# A nanobody against a GUN4-like domain, swap by swap

The target was a GUN4-like domain-containing protein from the cyanobacterium Nostoc punctiforme, possibly just one domain of the full protein. The site was a mostly helical surface bordered by loops.

Target sequence: MKNFSCQNLRTIDQLWVKYSNGNFGFSVQQTIWESIGFANNVRDYSMWWNFGNLVGWRVKDRWLPYERIQFTAQAPKGHLPFFRAWIGMRKTGLVHSMHQVNRFHAFMYRCAFCHLTQ

Starting nanobody: QVQLVESGGGLVQAGGSLRLSCAASGNISSRAVMGWYRQTPGSQRELVATIIRLDGRYAGNTNYVDSVKGRFTISGDNAKNTVYLQMSSLKPEDTAVYYCNLLNLELIRYRGGNYWGQGTQVTVSS

Here is the predicted structure of the unmutated complex.
């Protein structure tokens, strides 16, 4: 799917933020992504691990499989939205390639370009 | 509410060292990002270093901007709610106001949970 316009992306994010009482949304994830310096160190895979640990996609040094992603209000802040494309698809565990990390970074850059966090 | 207080800035000769401290008052959640930023007049704030707090501890998950790698070290003291920036081999281009930043994930809302200190001046003379 091609990127949405900035207006559409902002509208989607505003709904996530509103109906999660500020816990979820692309703007929440962008804030975390920027705070750890991930934007400046795309090639440092440990920054991806750090992001995963912070938003709860990674627990006990392991990436959660899709079926263990929490689609509930009790999930860690920044846990949602979650797209299957962000993580690997192997049955026995998550496989993260630089391709998937780059897709997430491209999306976060898009969010920053659209001023989702202002 | 969290308040951040920086200290340790000052005037130092090129090649010298300084240690900045950022003391946090209030409750820091089990998941947080602490960082140092710097700013010169007329420029935007630049990220310098970050350290991640997981499970209530700082555990060496650090990141640095390339211009300070090998010269600056960020660390945390879990007992004192304090984060440090050890700066060595200082250069005149390191001259800036240094700001401590906290992103407290348990308090994060669209624009909340993000706290800044007042800043401390570092001046490196040639």

All structures and effects on binding were computed, and none was measured. Residues are numbered sequentially along each chain, without an antibody numbering scheme.

In the starting model, the nanobody's three binding loops, CDR1, CDR2 and CDR3, gathered around the target's Ile32, Ile36 and Leu54, with CDR3 extending to target Lys77. The binder had a Leu54 of its own, so watch which chain is meant. Each mutant was made from, and compared with, the best design so far, called the parent sequence.

## CDR1 and the loops beside it

The first mutant had lysine in place of the binder's Arg31, a CDR1 residue that had hydrogen-bonded to the backbone of target Leu54 and leaned on target Pro76. What happened to predicted binding was that it went up, and this became the parent sequence. Lys31 bonded to the backbones of both Asn53 and Leu54 on the target, so its compact charged tip may have suited those carbonyls better. Binder Arg111 also picked up contact with target Gln118.

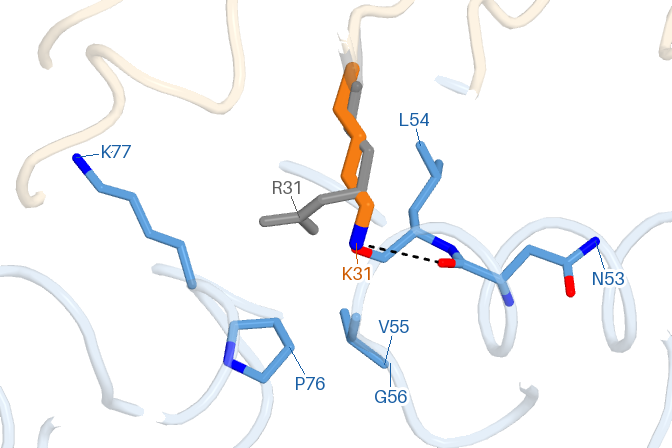
Lysine (new side chain, orange) in place of binder Arg31 (old side chain, gray), with target residues including Asn53, Leu54 and Pro76 in blue. Each close-up shows one of several predicted models, with close polar atoms joined by dashes; some don't hold up in repeat predictions, and the text doesn't count them.

Next came arginine in place of Lys31, the backbone partner just described, with tyrosine in place of CDR3's Ile108, which had lain against target Val28, Thr31, Ile32 and Lys77. Predicted affinity came out about flat, and the parent sequence stayed. The pose shifted: Arg31 bonded to the backbone of target Asn53 and regained Pro76, while Tyr108 only grazed target Gln74. The contacts did not explain why giving up the isoleucine's packing brought no net cost.

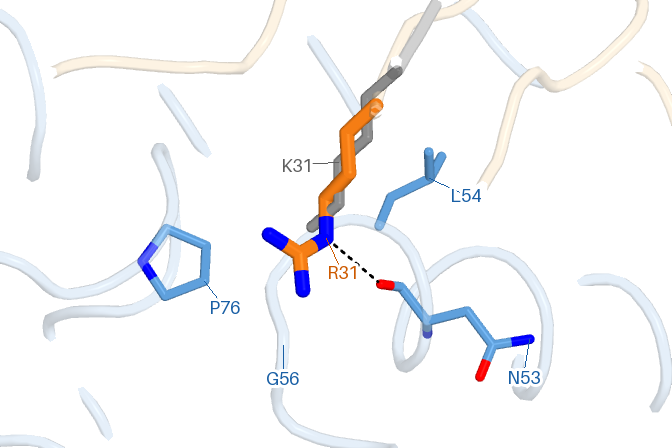
Arginine in place of binder Lys31, beside target Asn53, Leu54, Gly56 and Pro76.

A triple mutant put isoleucine in place of binder Leu54, aspartate in place of Glu106 and serine in place of Arg109. On the target, the leucine had touched Asn53, the glutamate's backbone had bonded to Lys77, and the arginine had brushed Asn21 and Gly22. With these introduced, we saw looser predicted binding. Ile54 still met target Asn53, but Asp106 and Ser109 had no stable partners, and binder Leu103 and Ile108 lost some packing. A less well seated CDR3 was a plausible cause, though no single swap could be blamed.

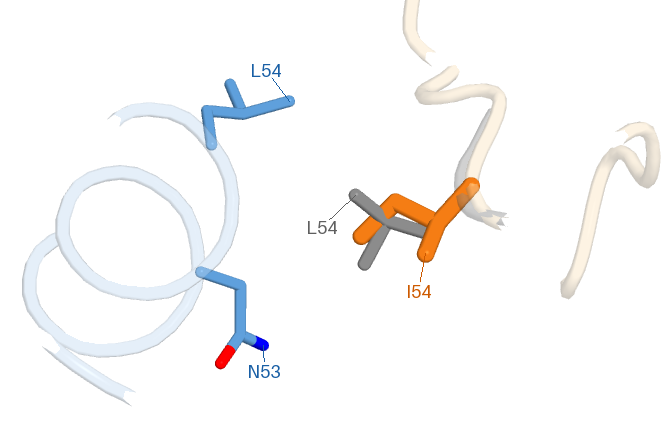
Isoleucine in place of binder Leu54, near target Asn53 and Leu54.

In CDR1, aspartate went in place of Ser29, which had no lasting contact, and threonine in place of Val33, which had rested on target Ser35, Ile36 and Leu54. Predicted binding went up, and both swaps joined Lys31 in the parent sequence. Threonine is shaped like valine but carries a hydroxyl, and here it kept the packing while adding a hydrogen bond to target Ser35. That was an appealing explanation, although Asp29, which found no partner, was never tested separately.

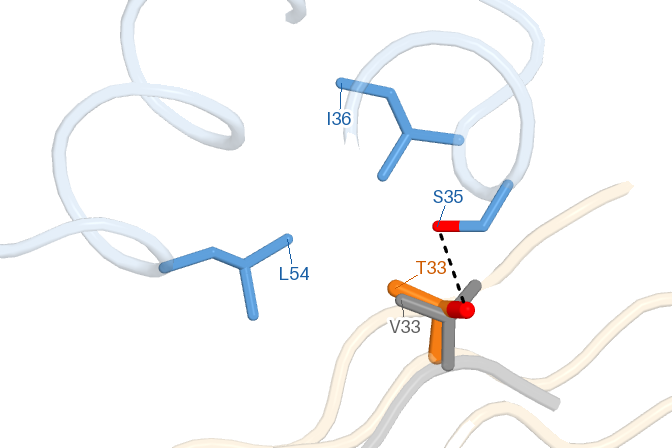
Threonine in place of binder Val33, with target Ser35, Ile36 and Leu54.

## Along CDR3

Proline was then put in place of binder Arg111, which by now had no steady hold on the target. Computed affinity was down. Pro111 made no stable contact either, but elsewhere binder Thr33 left target Ile36 and the binder's framework residue Asn61 rearranged its contacts. Proline may have restricted the loop's shape, though the contacts gave no direct explanation.

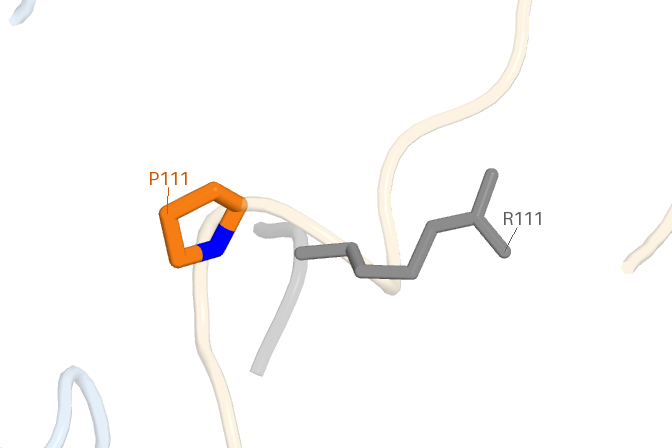
Proline in place of binder Arg111, with the old binder laid onto the new pose and no target residue close enough to draw.

Another mutant carried asparagine in place of Leu103, proline in place of Leu105 and histidine in place of Arg109. On the target, the first had covered Thr31, Ile32 and Ser35, the second Ile32 and Leu54, and the third Asn21 and Gly22. With all three introduced, predicted binding was far looser. The nanobody could not be placed reliably, so there were no new contacts to read. Removing two leucines from a largely nonpolar surface probably mattered, and proline may also have distorted the loop.

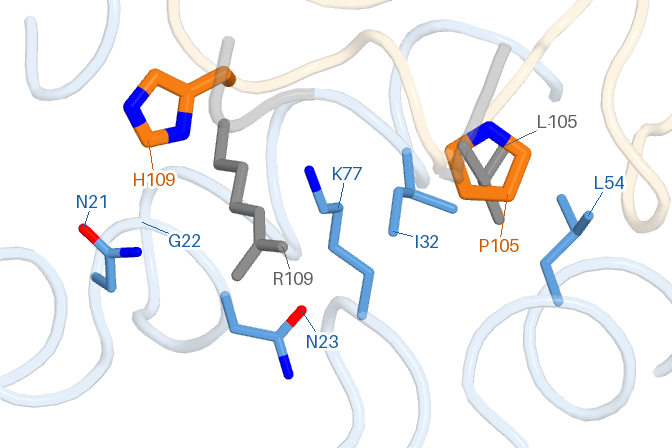
Histidine in place of binder Arg109 and proline in place of Leu105, with target residues including Asn21, Gly22, Ile32 and Leu54.

Serine in place of Thr33 was paired with phenylalanine in place of Leu105. The threonine had bonded to target Ser35 and touched Ile36 and Leu54, while the leucine had spanned target Ile32 and Leu54. What predicted binding did was fall sharply, and no dependable arrangement of the complex emerged. Serine lacks threonine's methyl group and phenylalanine is bulkier than leucine, so either could have spoiled a close fit.

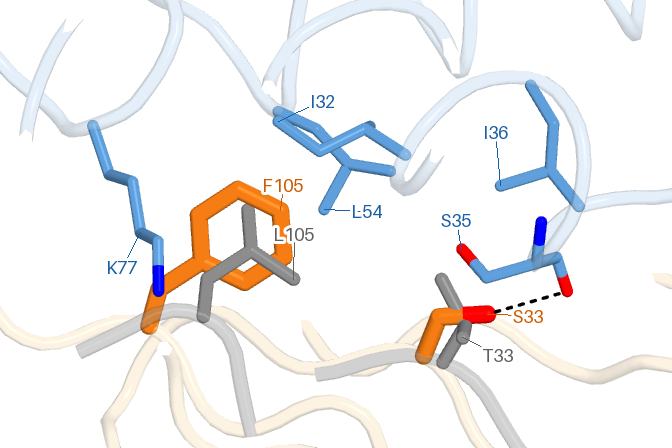
Phenylalanine in place of binder Leu105 and serine in place of Thr33, with target Ile32, Ser35, Ile36, Leu54 and Lys77.

Then came phenylalanine in place of Tyr58 in CDR2, with glycine in place of Arg109 and arginine in place of Tyr110 in CDR3. Only Arg109 had been in steady contact, with target Asn21 and Gly22. Predicted affinity was up, and all three swaps entered the parent sequence. Phe58 and Gly109 had no stable partners, and Arg110 sat near target Lys77, normally an unfavorable pairing of like charges. However, the backbones of binder Glu106 and Ile108 gained hydrogen bonds to that lysine, even as Thr33 lost some packing. The swaps together may have let CDR3 settle better.

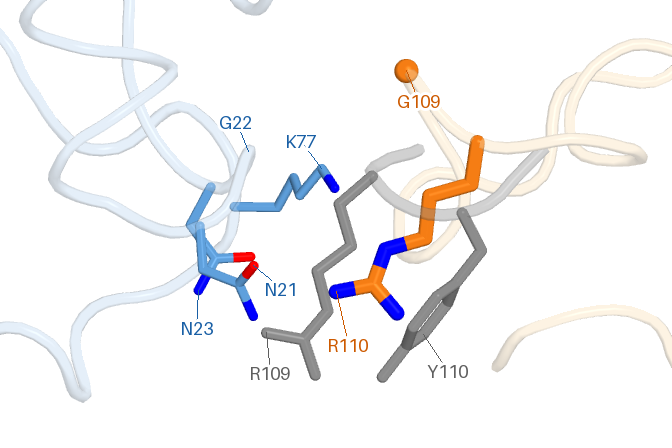
Glycine in place of binder Arg109 and arginine in place of Tyr110, near target Asn21, Gly22, Asn23 and Lys77.

## Across the target's helical face

Leucine was tried in place of binder Lys31, which had bonded to the backbones of target Asn53 and Leu54 and rested against the latter. With this swap, we saw much looser predicted binding. No trustworthy pose was found. Lysine and arginine can both donate hydrogen bonds from a charged tip and leucine cannot, which suggested that this position needed more than a nonpolar contact.

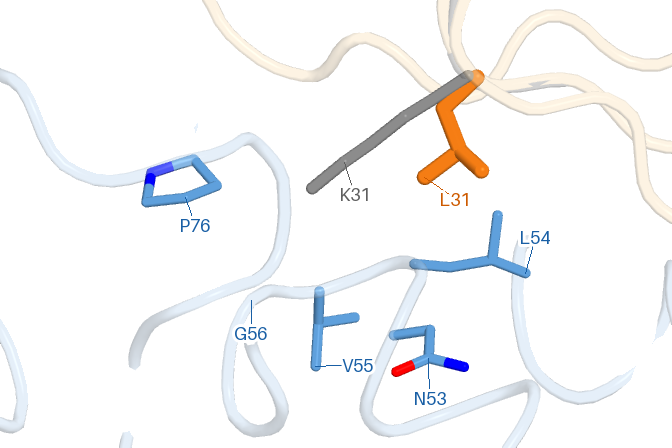
Leucine in place of binder Lys31, laid onto the earlier design's pose near target Asn53, Leu54 and Pro76.

The next mutant had tyrosine in place of binder Leu54, threonine in place of Leu103 and asparagine in place of Leu105. These leucines had touched, respectively, the target's Asn53 and Leu54, its Thr31 and Ser35, and its Ile32 and Leu54. Predicted binding went down steeply, and the nanobody's position became uncertain. Burying polar groups is costly unless they find hydrogen-bond partners, which may have been the trouble with this combination.

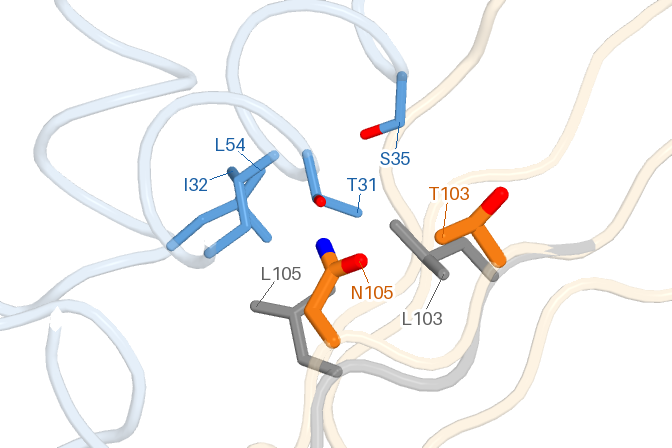
Asparagine in place of binder Leu105 and threonine in place of Leu103, laid onto the earlier design's pose by target Thr31, Ile32, Ser35 and Leu54.

Proline went in place of binder Ile108, which had nestled against target Val28, Thr31, Ile32 and Lys77 and bonded to that lysine through its backbone. Modelled affinity came out lower. Pro108 held no steady contact, and binder Thr50 moved its hydrogen bond from the backbone of target Ile36 to that of Ser35. Since the earlier tyrosine mutant had shed the same packing without net cost, proline's effect on the backbone seemed the likelier cause.

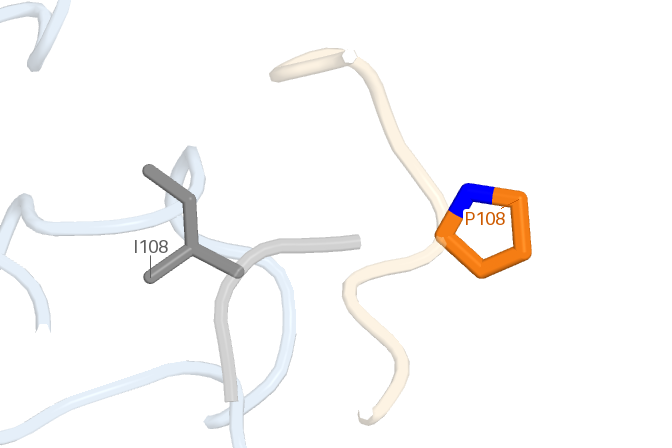
Proline in place of binder Ile108, with the old binder laid onto the new pose and no target residue near enough to show.

In CDR2, leucine was put in place of Ile52, which had touched target Asn50 and Leu54. Once it was introduced, predicted binding was looser. Leu52 kept both partners, but binder Leu54 lost target Leu54, and binder Asn61 lost its packing against target Ser46 and its bond to Asn50. Simply moving the side chain's branch point may have nudged these neighbors out of position.

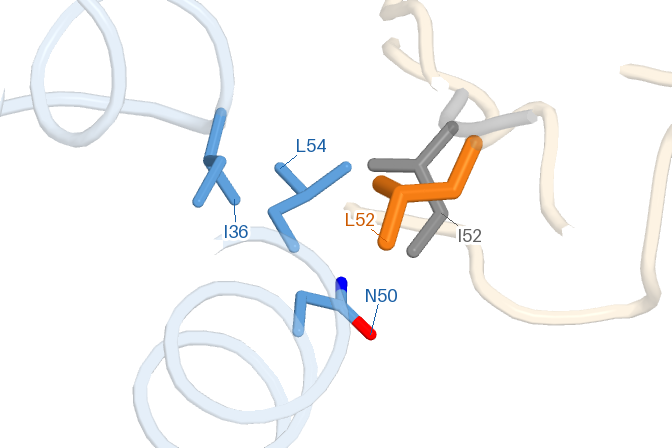
Leucine in place of binder Ile52, with target Ile36, Asn50 and Leu54.

## Around the target's Ile32 and Leu54

One mutant combined glycine in place of binder Ala32, phenylalanine in place of binder Leu54 and arginine in place of Leu105. All three old residues had met target Leu54, the alanine only faintly, and the two leucines had also reached target Asn53 and Ile32, respectively. What happened to predicted binding was a large drop. The nanobody took a different pose, with Gly32's backbone bonded to target Ser35, Phe54 against target Val28, Thr31 and Lys77, and Arg105 against target Glu34. The original arrangement apparently could not accommodate the three swaps together.

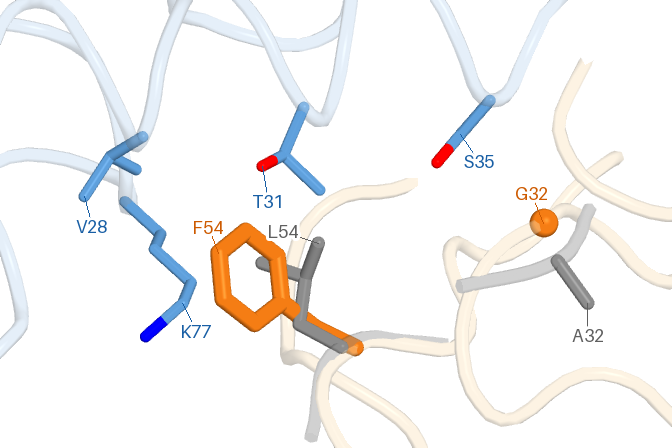
Phenylalanine in place of binder Leu54 and glycine in place of Ala32, with the old binder laid onto the new pose by target Val28, Thr31, Ser35 and Lys77.

Phenylalanine was then put in place of both Leu105, which had bridged target Ile32 and Leu54, and Ile108, which had contacted target Val28, Thr31, Ile32 and Lys77. Computed affinity was far down. Phe105 kept the leucine's partners and added target Lys77, but Phe108 lay against target Gln74 instead, and binder Thr50 and Asn61 lost their former hydrogen bonds. The rings may have been too bulky for the loops to sit as before.

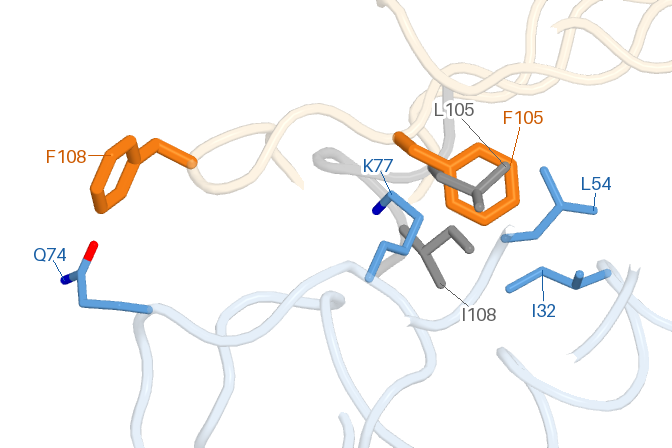
Phenylalanines in place of binder Ile108 and Leu105, with the old binder laid onto the new pose by target Ile32, Leu54, Gln74 and Lys77.

A single swap put lysine in place of binder Leu54, which had lain on target Asn53 and Leu54. With it, we saw far looser predicted binding, and the complex had no reliable pose. A charged group was probably hard to accommodate against the target's leucine. Every earlier mutant that altered this position had also fared worse, but only this one isolated it.

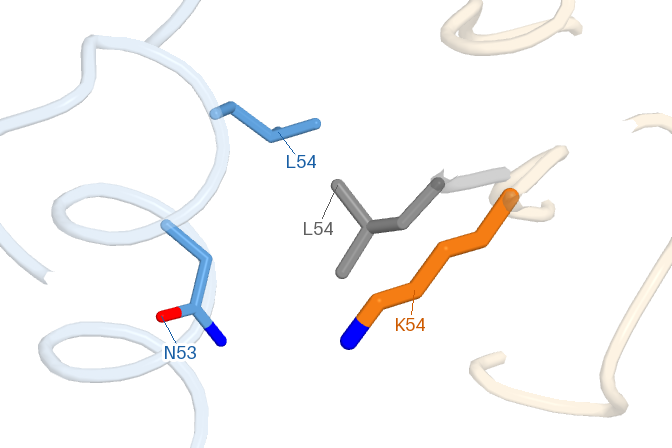
Lysine in place of binder Leu54, beside target Asn53 and Leu54.

## The target helix from Thr31 to Ile36

Isoleucine in place of binder Thr50 came with tyrosine in place of Leu103. The threonine had touched target Ile36 and bonded to its backbone, and the leucine had rested on target Thr31 and Ser35. Predicted binding fell a long way. Both new side chains kept those packing partners, but Ile50 had no hydroxyl for the bond, and binder Lys31 and Thr33 lost their bonds to target Asn53 and Ser35. These losses seemed to outweigh a new salt bridge between binder Lys69 and target Asp44.

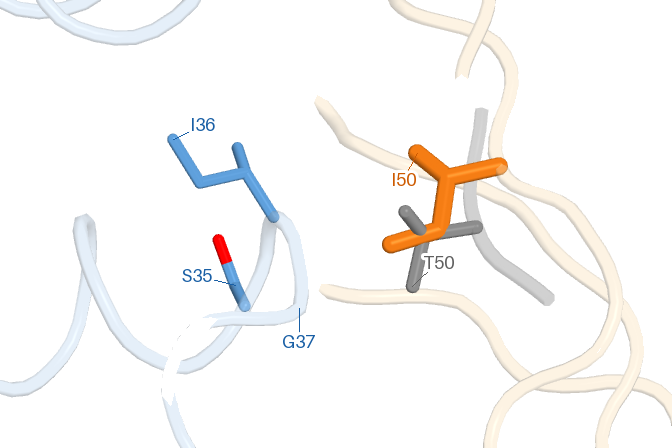
Isoleucine in place of binder Thr50, with target Ser35, Ile36 and Gly37.

Arginine was tried alone in place of binder Leu105, the residue spanning target Ile32 and Leu54. Predicted affinity came out much lower, with no convincing placement of the nanobody. A long, charged side chain was presumably a poor match for two purely hydrocarbon partners.

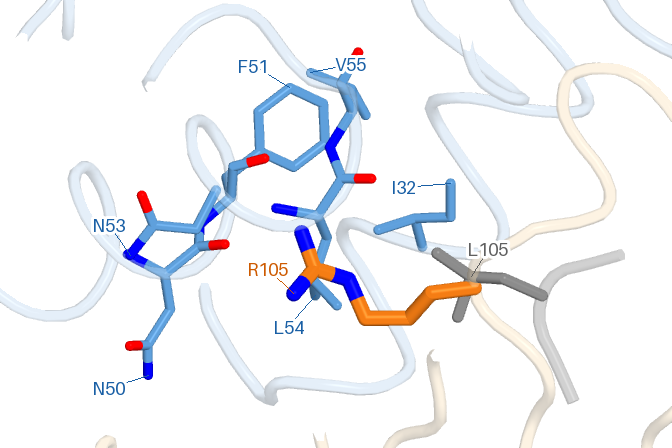
Arginine in place of binder Leu105, laid onto the earlier design's pose among target residues including Ile32, Phe51 and Leu54.

Leucine in place of Thr33 was combined with glutamine in place of Glu106. The threonine had bonded to target Ser35, and the glutamate's backbone to target Lys77. With both introduced, modelled binding was far looser. Gln106 kept its backbone bond, while Leu33 touched target Ser35 and Ile36 without a hydrogen bond. Binder Thr50 lost its hold on target Ile36, and Leu103 left target Thr31. Crowding by the larger leucine was plausible, though the lost charge at position 106 could also have contributed.

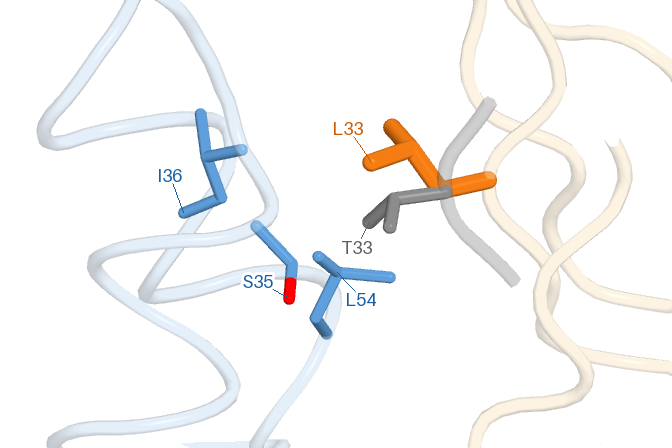
Leucine in place of binder Thr33, with target Ser35, Ile36 and Leu54.

## The whole interface

The best design was the parent sequence carrying Asp29, Lys31, Thr33, Phe58, Gly109 and Arg110. It was predicted to bind far better than the starting nanobody, with a confidently modelled interface.

Final sequence: QVQLVESGGGLVQAGGSLRLSCAASGNIDSKATMGWYRQTPGSQRELVATIIRLDGRFAGNTNYVDSVKGRFTISGDNAKNTVYLQMSSLKPEDTAVYYCNLLNLELIGRRGGNYWGQGTQVTVSS

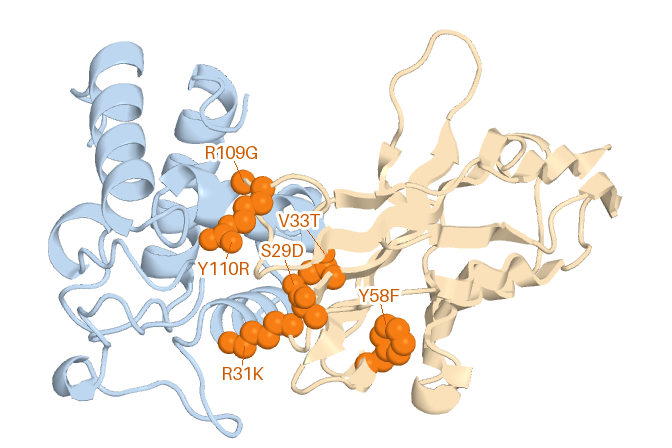
The whole final complex, with the target pale blue, the binder pale orange and the side chains that differ from the start as orange spheres.

The predictions favored medium-sized aliphatic side chains over the target's helices: Ile52, Leu54, Leu103 and Leu105 on the binder, with Ile108 alongside. Shape appeared to matter, since even leucine at position 52 lowered predicted binding.

Around that core, they favored hydrogen bonds, many involving backbone. Binder position 31 did best with lysine, reaching the backbone of target Asn53 and Leu54. Threonines at binder positions 33 and 50 supplied small hydroxyl-bearing partners for target Ser35 and Ile36, though neither was varied alone. The backbones of binder Glu106 and Ile108 held target Lys77. The binder's framework residues Asn61, Asn63 and Lys69 added polar contacts but went untested.

The predictions disfavored positive charge at binder positions 54 and 105, leucine at 31, and proline at 108 or 111. Combinations that put aromatic rings at 54, 103 or 105 also fared badly. Overall, they favored a snug aliphatic core, polar side chains that could reach their partners, and a CDR3 free to lay its backbone against the target's Lys77.